A minibinder against a bacterial phosphoribosyltransferase domain-containing protein

Target: MAKTFDEVMERFRSIAFEDEFDMIVAIANGGIVPAGIINQRLQKEIHLLKINLRDEYQHPKYDQPKLLAPIDFDFRDKRILLVDDRIKTGSTIKLAKELMQEARMIKTFAVNGNADYALFDEACFKFPWIV

Starting binder, 81 residues: MKSEEEMTEEEKEEYREEREEPIKFMEYVIEYAKEQGNDLVEEFEGLLKRFKKLVKVLDIKALRKTWKAFVSLMIKLFKKR

Co-folded model of the target and the binder:
């Protein structure tokens, strides 16, 4: 069952942030839209972290997530909100945290899943921005 | 996923109605771009206008292509402040 835009936006508006951040890092590509929306509130730089578990045909091709391009931003000693649309197993998040170990703090954000900040933690549903 | 040629009229109308959610999202992004004083507003608005036209005629392949263009433009908007 799909969530409507209004349902999802209400959750984006109501979530309380208890941490301060220096930057947002979006897991490409799923994290880009939610990062843009939450940044209406946070007003930080958004950087992309290119990690993918799937091939171009959307199949789970890899046993482990892979960094697909070098990290092109300075994360050392930064307070980071790490954003993805779905967090199920957390393997992508684990790799991201390993790659950015020198960050001062990393907190996770998910539209749906297990994260430090989550709008929903439910069975899979279709996001309103999927065409 | 069915092509538009394989859809019943009821399925086509349901598909059109479901596109209201992406349209609301596109309108949200346009309002954000306006608030930022961003140079890309006109380009975003052109893509939304085209998207709405493609929903009416139900050209799903072109609609997805237009959506990809919108997302690419949105990345430029969001990447730096």
């Amino acid at each position: 069952m799909a969530k409507t835009f209004d349902e999802v936006m209400e959750r984006f508006r109501s979530i309380a942030f208890e941490d301060e951040f220096d930057m947002i890092v979006a897991i490409a590509n799923g994290g880009i839209v939610p990062a843009g929306i939450i940044n209406q509130r946070l007003q930080k730089e958004i950087h992309l972290l290119k990690i993918n578990l799937r091939d171009e045909y959307q199949h789970p091709k890899y046993d482990q997530p892979k960094l697909l391009a070098p990290i092109d931003f300075d994360f050392r000693d930064k307070r980071i909100l790490l954003v993805d649309d779905r967090i199920k197993t957390g393997s992508t998040i684990k790799l991201a945290k390993e790659l950015m170990q020198e960050a001062r703090m990393i907190k996770t954000f998910a539209v749906n899943g297990n994260a430090d900040y989550a709008l929903f933690d439910e069975a899979c549903f279709k996001f309103p921005w999927i065409v | 996923m069915k092509s538009e040629e394989e859809m019943t009229e009821e399925e086509k109308e349901e598909y059109r109605e479901e596109r209201e959610e992406p349209i609301k999202f596109m309108e949200y992004v346009i309002e954000y771009a306006k608030e930022q004083g961003n140079d890309l507003v006109e380009e975003f608005e052109g893509l939304l206008k085209r998207f709405k036209k493609l929903v009416k005629v139900l050209d799903i392949k072109a609609l997805r292509k237009t959506w990809k263009a919108f997302v690419s433009l949105m990345i430029k908007l969001f990447k730096k402040r």

The site comprised a largely hydrophobic helical surface on the target (F5, M9, I32, V33, G36, I37, Q40), the strand residue I46, and the end of the chain (P128, W129, V131). The binder met it mainly with its first and third helices. All structures and outcomes here came from a predictive model, and none was verified by experiment.

The first mutant was E21D. The binder's E21, in helix 1, lay against target T4 and P128 and hydrogen-bonded to the backbone of F5. The mutant was predicted to bind more weakly. It could not be placed on the target with confidence. Aspartate keeps the charge but is one carbon shorter, so it may have fallen short of that backbone.

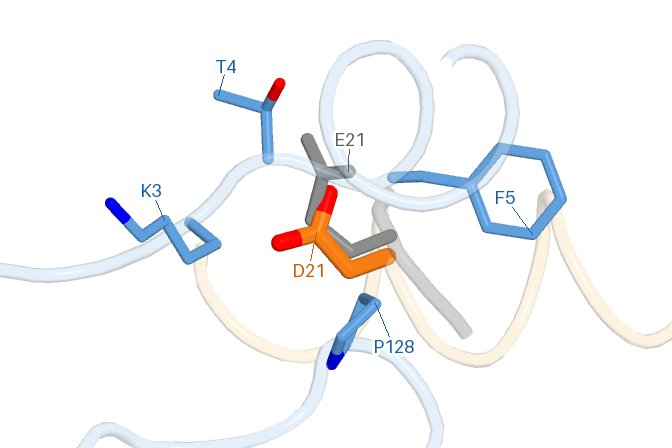
E21D near target T4, F5 and P128, with the old side chain in gray, the new one in orange and target residues in blue. Here and below, any dashes link polar atoms that lie close in one sampled model; the discussion ignores those that don't recur across predictions.

R81Q changed the binder's last residue, which hydrogen-bonded to target Q43. Predicted binding stayed about the same. The glutamine bonded to target N39 instead, apparently an even trade at a flexible chain end, and the starting design remained the baseline.

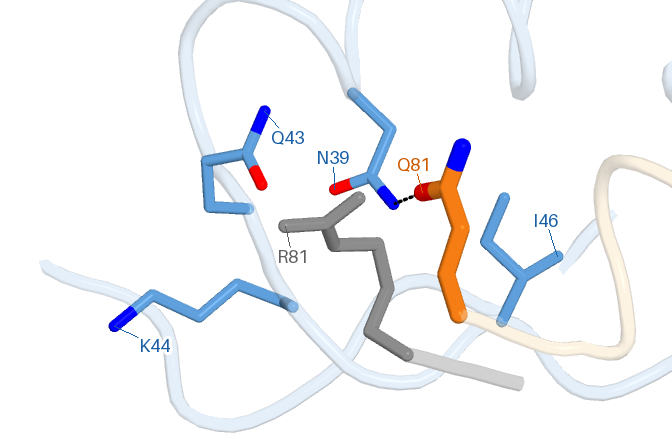
R81Q beside target N39, Q43, K44 and I46.

R64P and K79R came together. Binder R64, in helix 3, only grazed target V131, and K79, in the tail, grazed target I46. The modelled interface deteriorated, and no reliable arrangement of the complex emerged. Proline may have disturbed the helix, though the two substitutions were not separated.

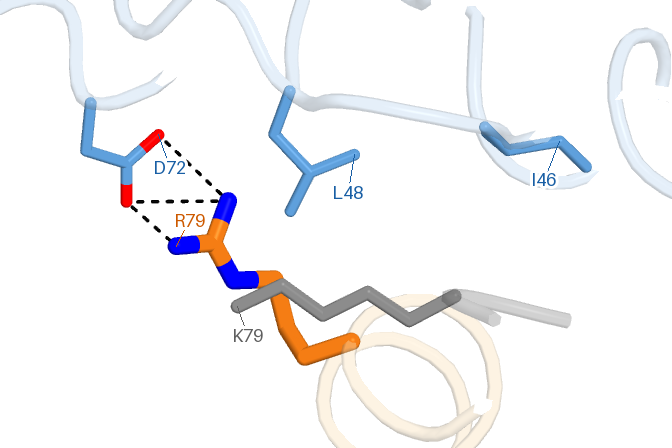
K79R with target I46, L48 and D72.

F25N replaced a helix 1 ring that sat among target F5, V33, I37 and W129. Predicted binding was far weaker. The model found no dependable placement, probably because a small polar amide could not fill so hydrophobic a pocket.

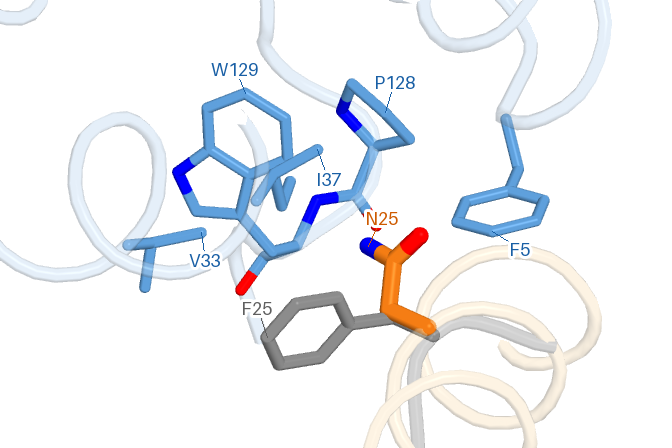
F25N laid onto the baseline's pose, among target F5, V33, I37 and W129.

In helix 2, F51E substituted a phenylalanine that rested on target V131. This mutant was expected to bind more weakly. Its position on the target was uncertain. A carboxylate is a poor partner for valine, and it may also have unsettled the packing between the binder's own helices.

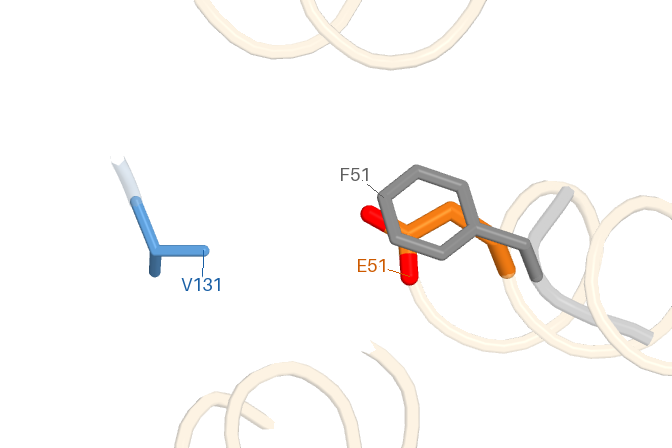
F51E next to target V131.

W67Y altered a helix 3 residue that leaned on target W129 and V131. The modelled interface improved greatly. Y67 kept the contact with V131 and made a hydrogen bond to the backbone of W129. Elsewhere, binder R64 settled against V131, and binder F78 reached target I32 and L48. The slimmer ring and its hydroxyl probably let the whole helix seat more closely. This mutant became the baseline.

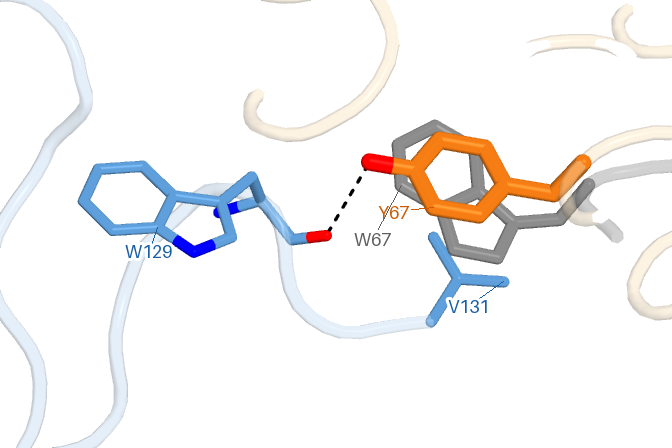
W67Y with target W129 and V131.

The next mutant combined Y28M and F78N. Binder Y28 touched target F5, M9, I37 and Q40, with hydrogen bonds to Q40 and the I37 backbone. Binder F78 lay against target I32, G36, I46 and L48, and its backbone bonded to that of I46. The pair was predicted to bind much more weakly. M28 kept the hydrophobic contacts but lost Q40 and the hydrogen bonds, while N78 left the patch for target Q43. Contacts along helix 3 also shifted. Either substitution could have accounted for the decline.

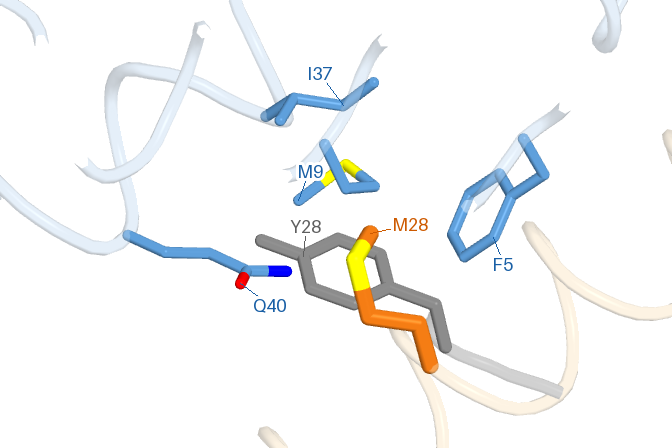
Y28M among target F5, M9, I37 and Q40.

Y28I, on its own, replaced the same tyrosine between target F5, M9, I37 and Q40. The modelled interface deteriorated sharply, leaving no trustworthy pose. Isoleucine has neither a flat ring nor a polar group for Q40, which suggested that hydrophobicity alone was insufficient here.

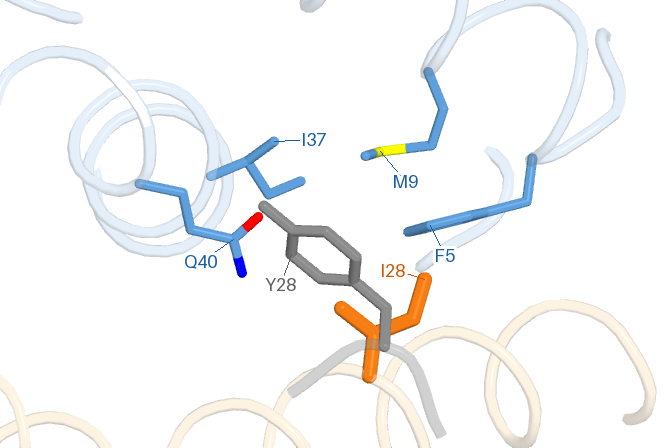
Y28I with target F5, M9, I37 and Q40.

E21M was paired with K79G. Binder E21 still touched target T4 and P128 and bonded to the F5 backbone, while K79 now rested on target H47. Much weaker binding was predicted. M21 touched F5 and P128 without the hydrogen bond, and G79 only skimmed target N39, K44 and I46. Binder M74 and F78 both lost target I32, and a few new contacts did not compensate. The missing bond and a looser tail were both plausible causes.

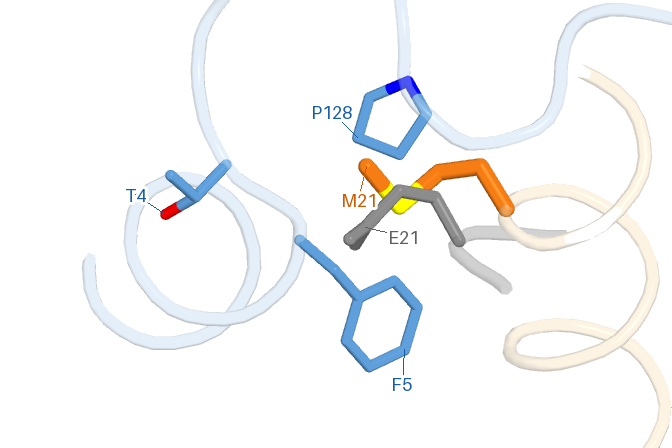
E21M beside target T4, F5 and P128.

E35L and R64V changed a helix 1 glutamate that brushed target Q40 and the arginine lying on target V131. The modelled interface deteriorated. L35 made no consistent contact with the target, and V64 scarcely reached V131. Valine's short reach and modest helix preference may have contributed, but its effect was not isolated.

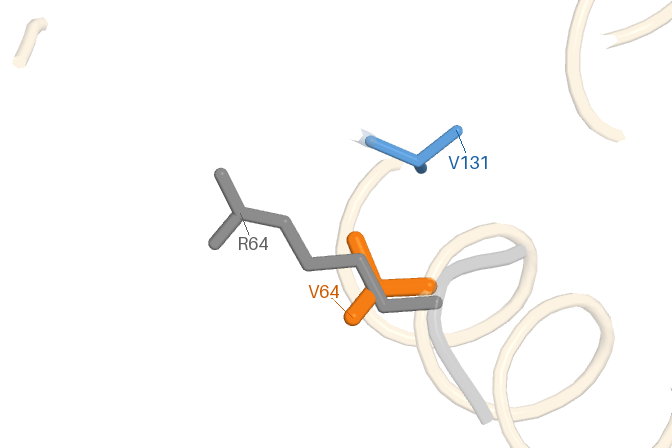
R64V near target V131.

Another mutant carried E21L and Y32S, replacing the glutamate bonded to the target's F5 backbone and a helix 1 tyrosine that lay on target Q40. It was predicted to bind far more weakly, and the model could not settle on a complex. Leucine's side chain cannot hydrogen-bond and serine covers little surface, so both ends of the helix 1 contact may have suffered.

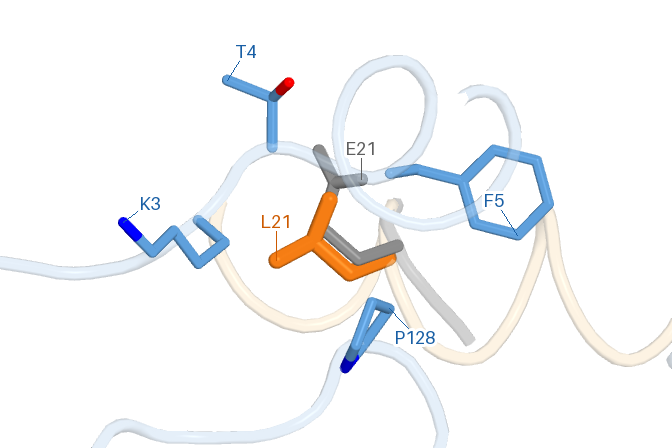
E21L with target T4, F5 and P128.

Y32H came with Q36F. Binder Y32 rested on target Q40, whereas binder Q36 had no regular partner on the target. Predicted binding weakened. H32 stayed on Q40 and F36 made only glancing contact with it, but binder Y28 lost its hydrogen bond to that glutamine. Rearranging the rings around Q40 may have pulled it out of position.

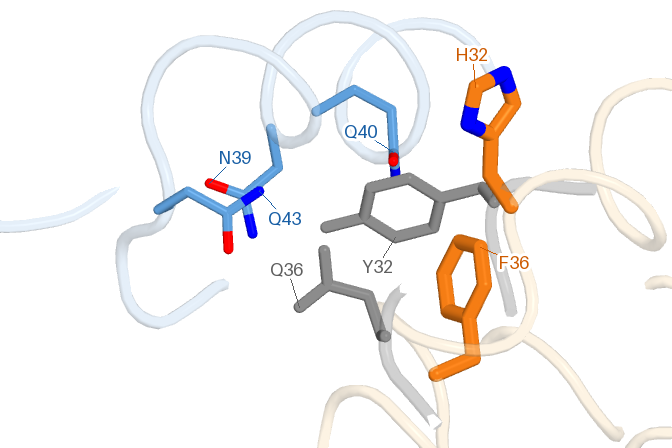
Y32H and Q36F near target N39, Q40 and Q43.

F78V shrank the residue that spanned target I32, G36, I46 and L48. The modelled interface deteriorated greatly. V78 kept I32 and I46 but lost G36, L48 and the backbone bond to I46, and binder F25 lost target I37. New contacts, from binder E35 to Q40 and K79 to L48, did not make up for this. Valine was probably too small to cover the flat surface that a glycine leaves open.

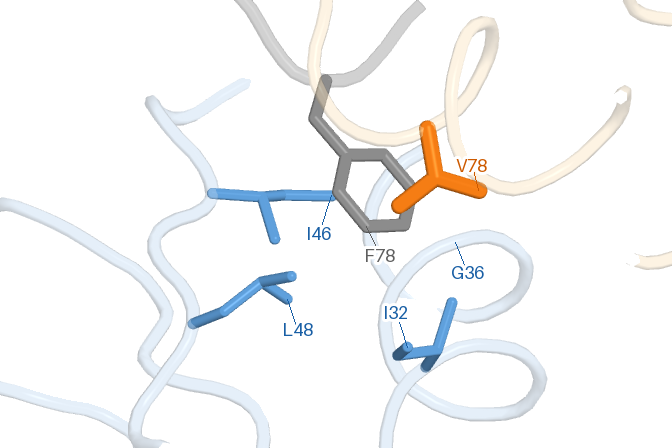
F78V among target I32, G36, I46 and L48.

F25Q and Y32F changed the ring in the pocket of target F5, V33, I37 and W129, and the tyrosine on target Q40. This pair was expected to bind much more weakly. Q25 kept most of its neighbours but lost I37, and F32 stayed on Q40. Binder R19 and R64 gained hydrogen bonds to the backbone at the target's end. Given the F25N result, a polar amide in the pocket was the likelier cause.

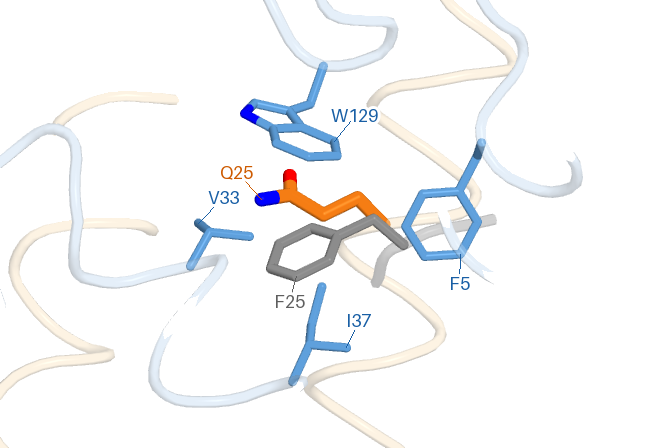
F25Q with target F5, V33, I37 and W129.

Y28H was combined with R81Q. Binder Y28 contacted target F5, M9, I37 and Q40 and hydrogen-bonded to the last two, while R81 by now only brushed target Q43 and K44. The mutant was predicted to bind more tightly and became the baseline. H28 kept F5, M9 and the bond to Q40 but gave up I37, and Q81 grazed target E45. Binder Y32 now bonded to Q43, while binder M74 lost I32 and V33. Unlike methionine and isoleucine, histidine preserved a ring able to bond to Q40, though the contacts did not clearly explain the gain. R81Q had been neutral in the starting design, which pointed to Y28H without proving it.

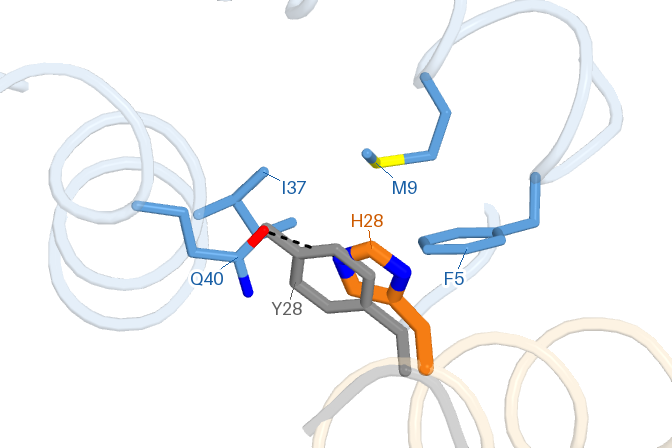
Y28H among target F5, M9, I37 and Q40.

Y32F and F78W followed. Binder Y32 lay on target Q40 and bonded to Q43, and F78 still covered target I32, G36, I46 and L48. The modelled interface deteriorated. F32, lacking the hydroxyl, lost Q43. W78 kept G36 and I46 but lost I32, L48 and the backbone bond, while binder M74 regained V33. The lost hydroxyl, an ill-fitting indole or both may have been responsible.

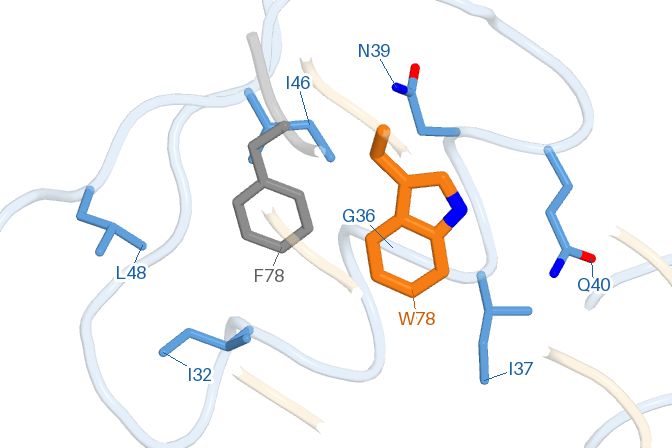
F78W with target I32, G36, I46 and L48.

F78W was also tried with K79F, changing the phenylalanine on that same patch and the lysine resting on target H47. Predicted binding was essentially unchanged, and the baseline was retained. W78 held only G36, but F79 spread across target A26, I32, I46, H47 and L48. The new ring appeared to take over the surface that position 78 had vacated.

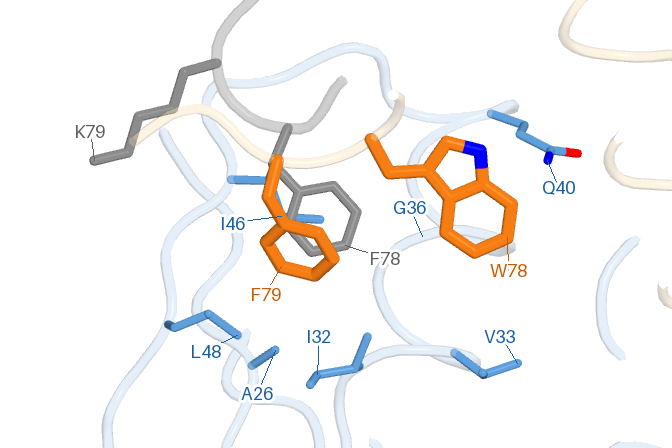
F78W and K79F with target A26, I32, G36, I46 and L48.

The best design overall carried Y28H, W67Y and R81Q. It was predicted to bind far more tightly than the start, with a confidently modelled interface.

Final binder: MKSEEEMTEEEKEEYREEREEPIKFMEHVIEYAKEQGNDLVEEFEGLLKRFKKLVKVLDIKALRKTYKAFVSLMIKLFKKQ

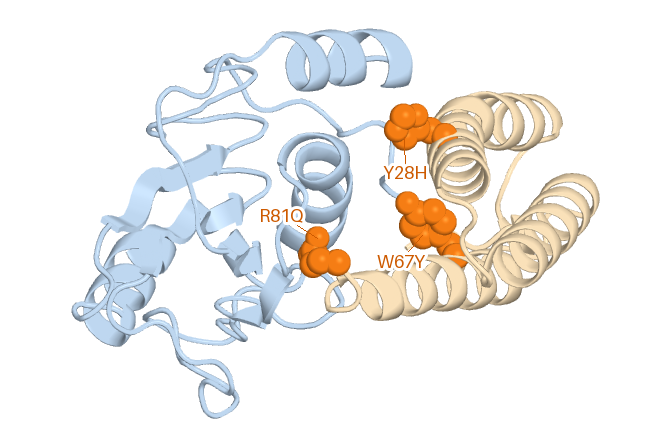
The final complex, with the target in pale blue, the binder in pale orange and the side chains that differ from the start as orange spheres.

Against this target, the predictions favored an interface built on aromatic side chains with a few well-placed hydrogen bonds. On binder helix 1, they favored glutamate at 21 to reach the target's F5 backbone, phenylalanine at 25 for the pocket of F5, V33, I37 and W129, and a ring at 28 able to bond to Q40, with histidine in the best design. Tyrosine at 32 was retained beside Q40 and Q43, although it was never changed alone. At the end of the target chain, they favored tyrosine at binder position 67 for the W129 backbone, with F51 and R64 against V131. The patch of target I32, G36, I46 and L48 was best served by phenylalanine at binder position 78, and tryptophan there broke even only alongside F79. Position 81 accepted either arginine or glutamine.

The models disfavored a shorter side chain at 21, polar amides at 25, a negative charge at 51, aliphatic residues at 28 and small residues at 78. Mutants with a nonpolar residue at 21, proline or valine at 64, or glycine at 79 also fared worse in the predictions, though each carried a second substitution.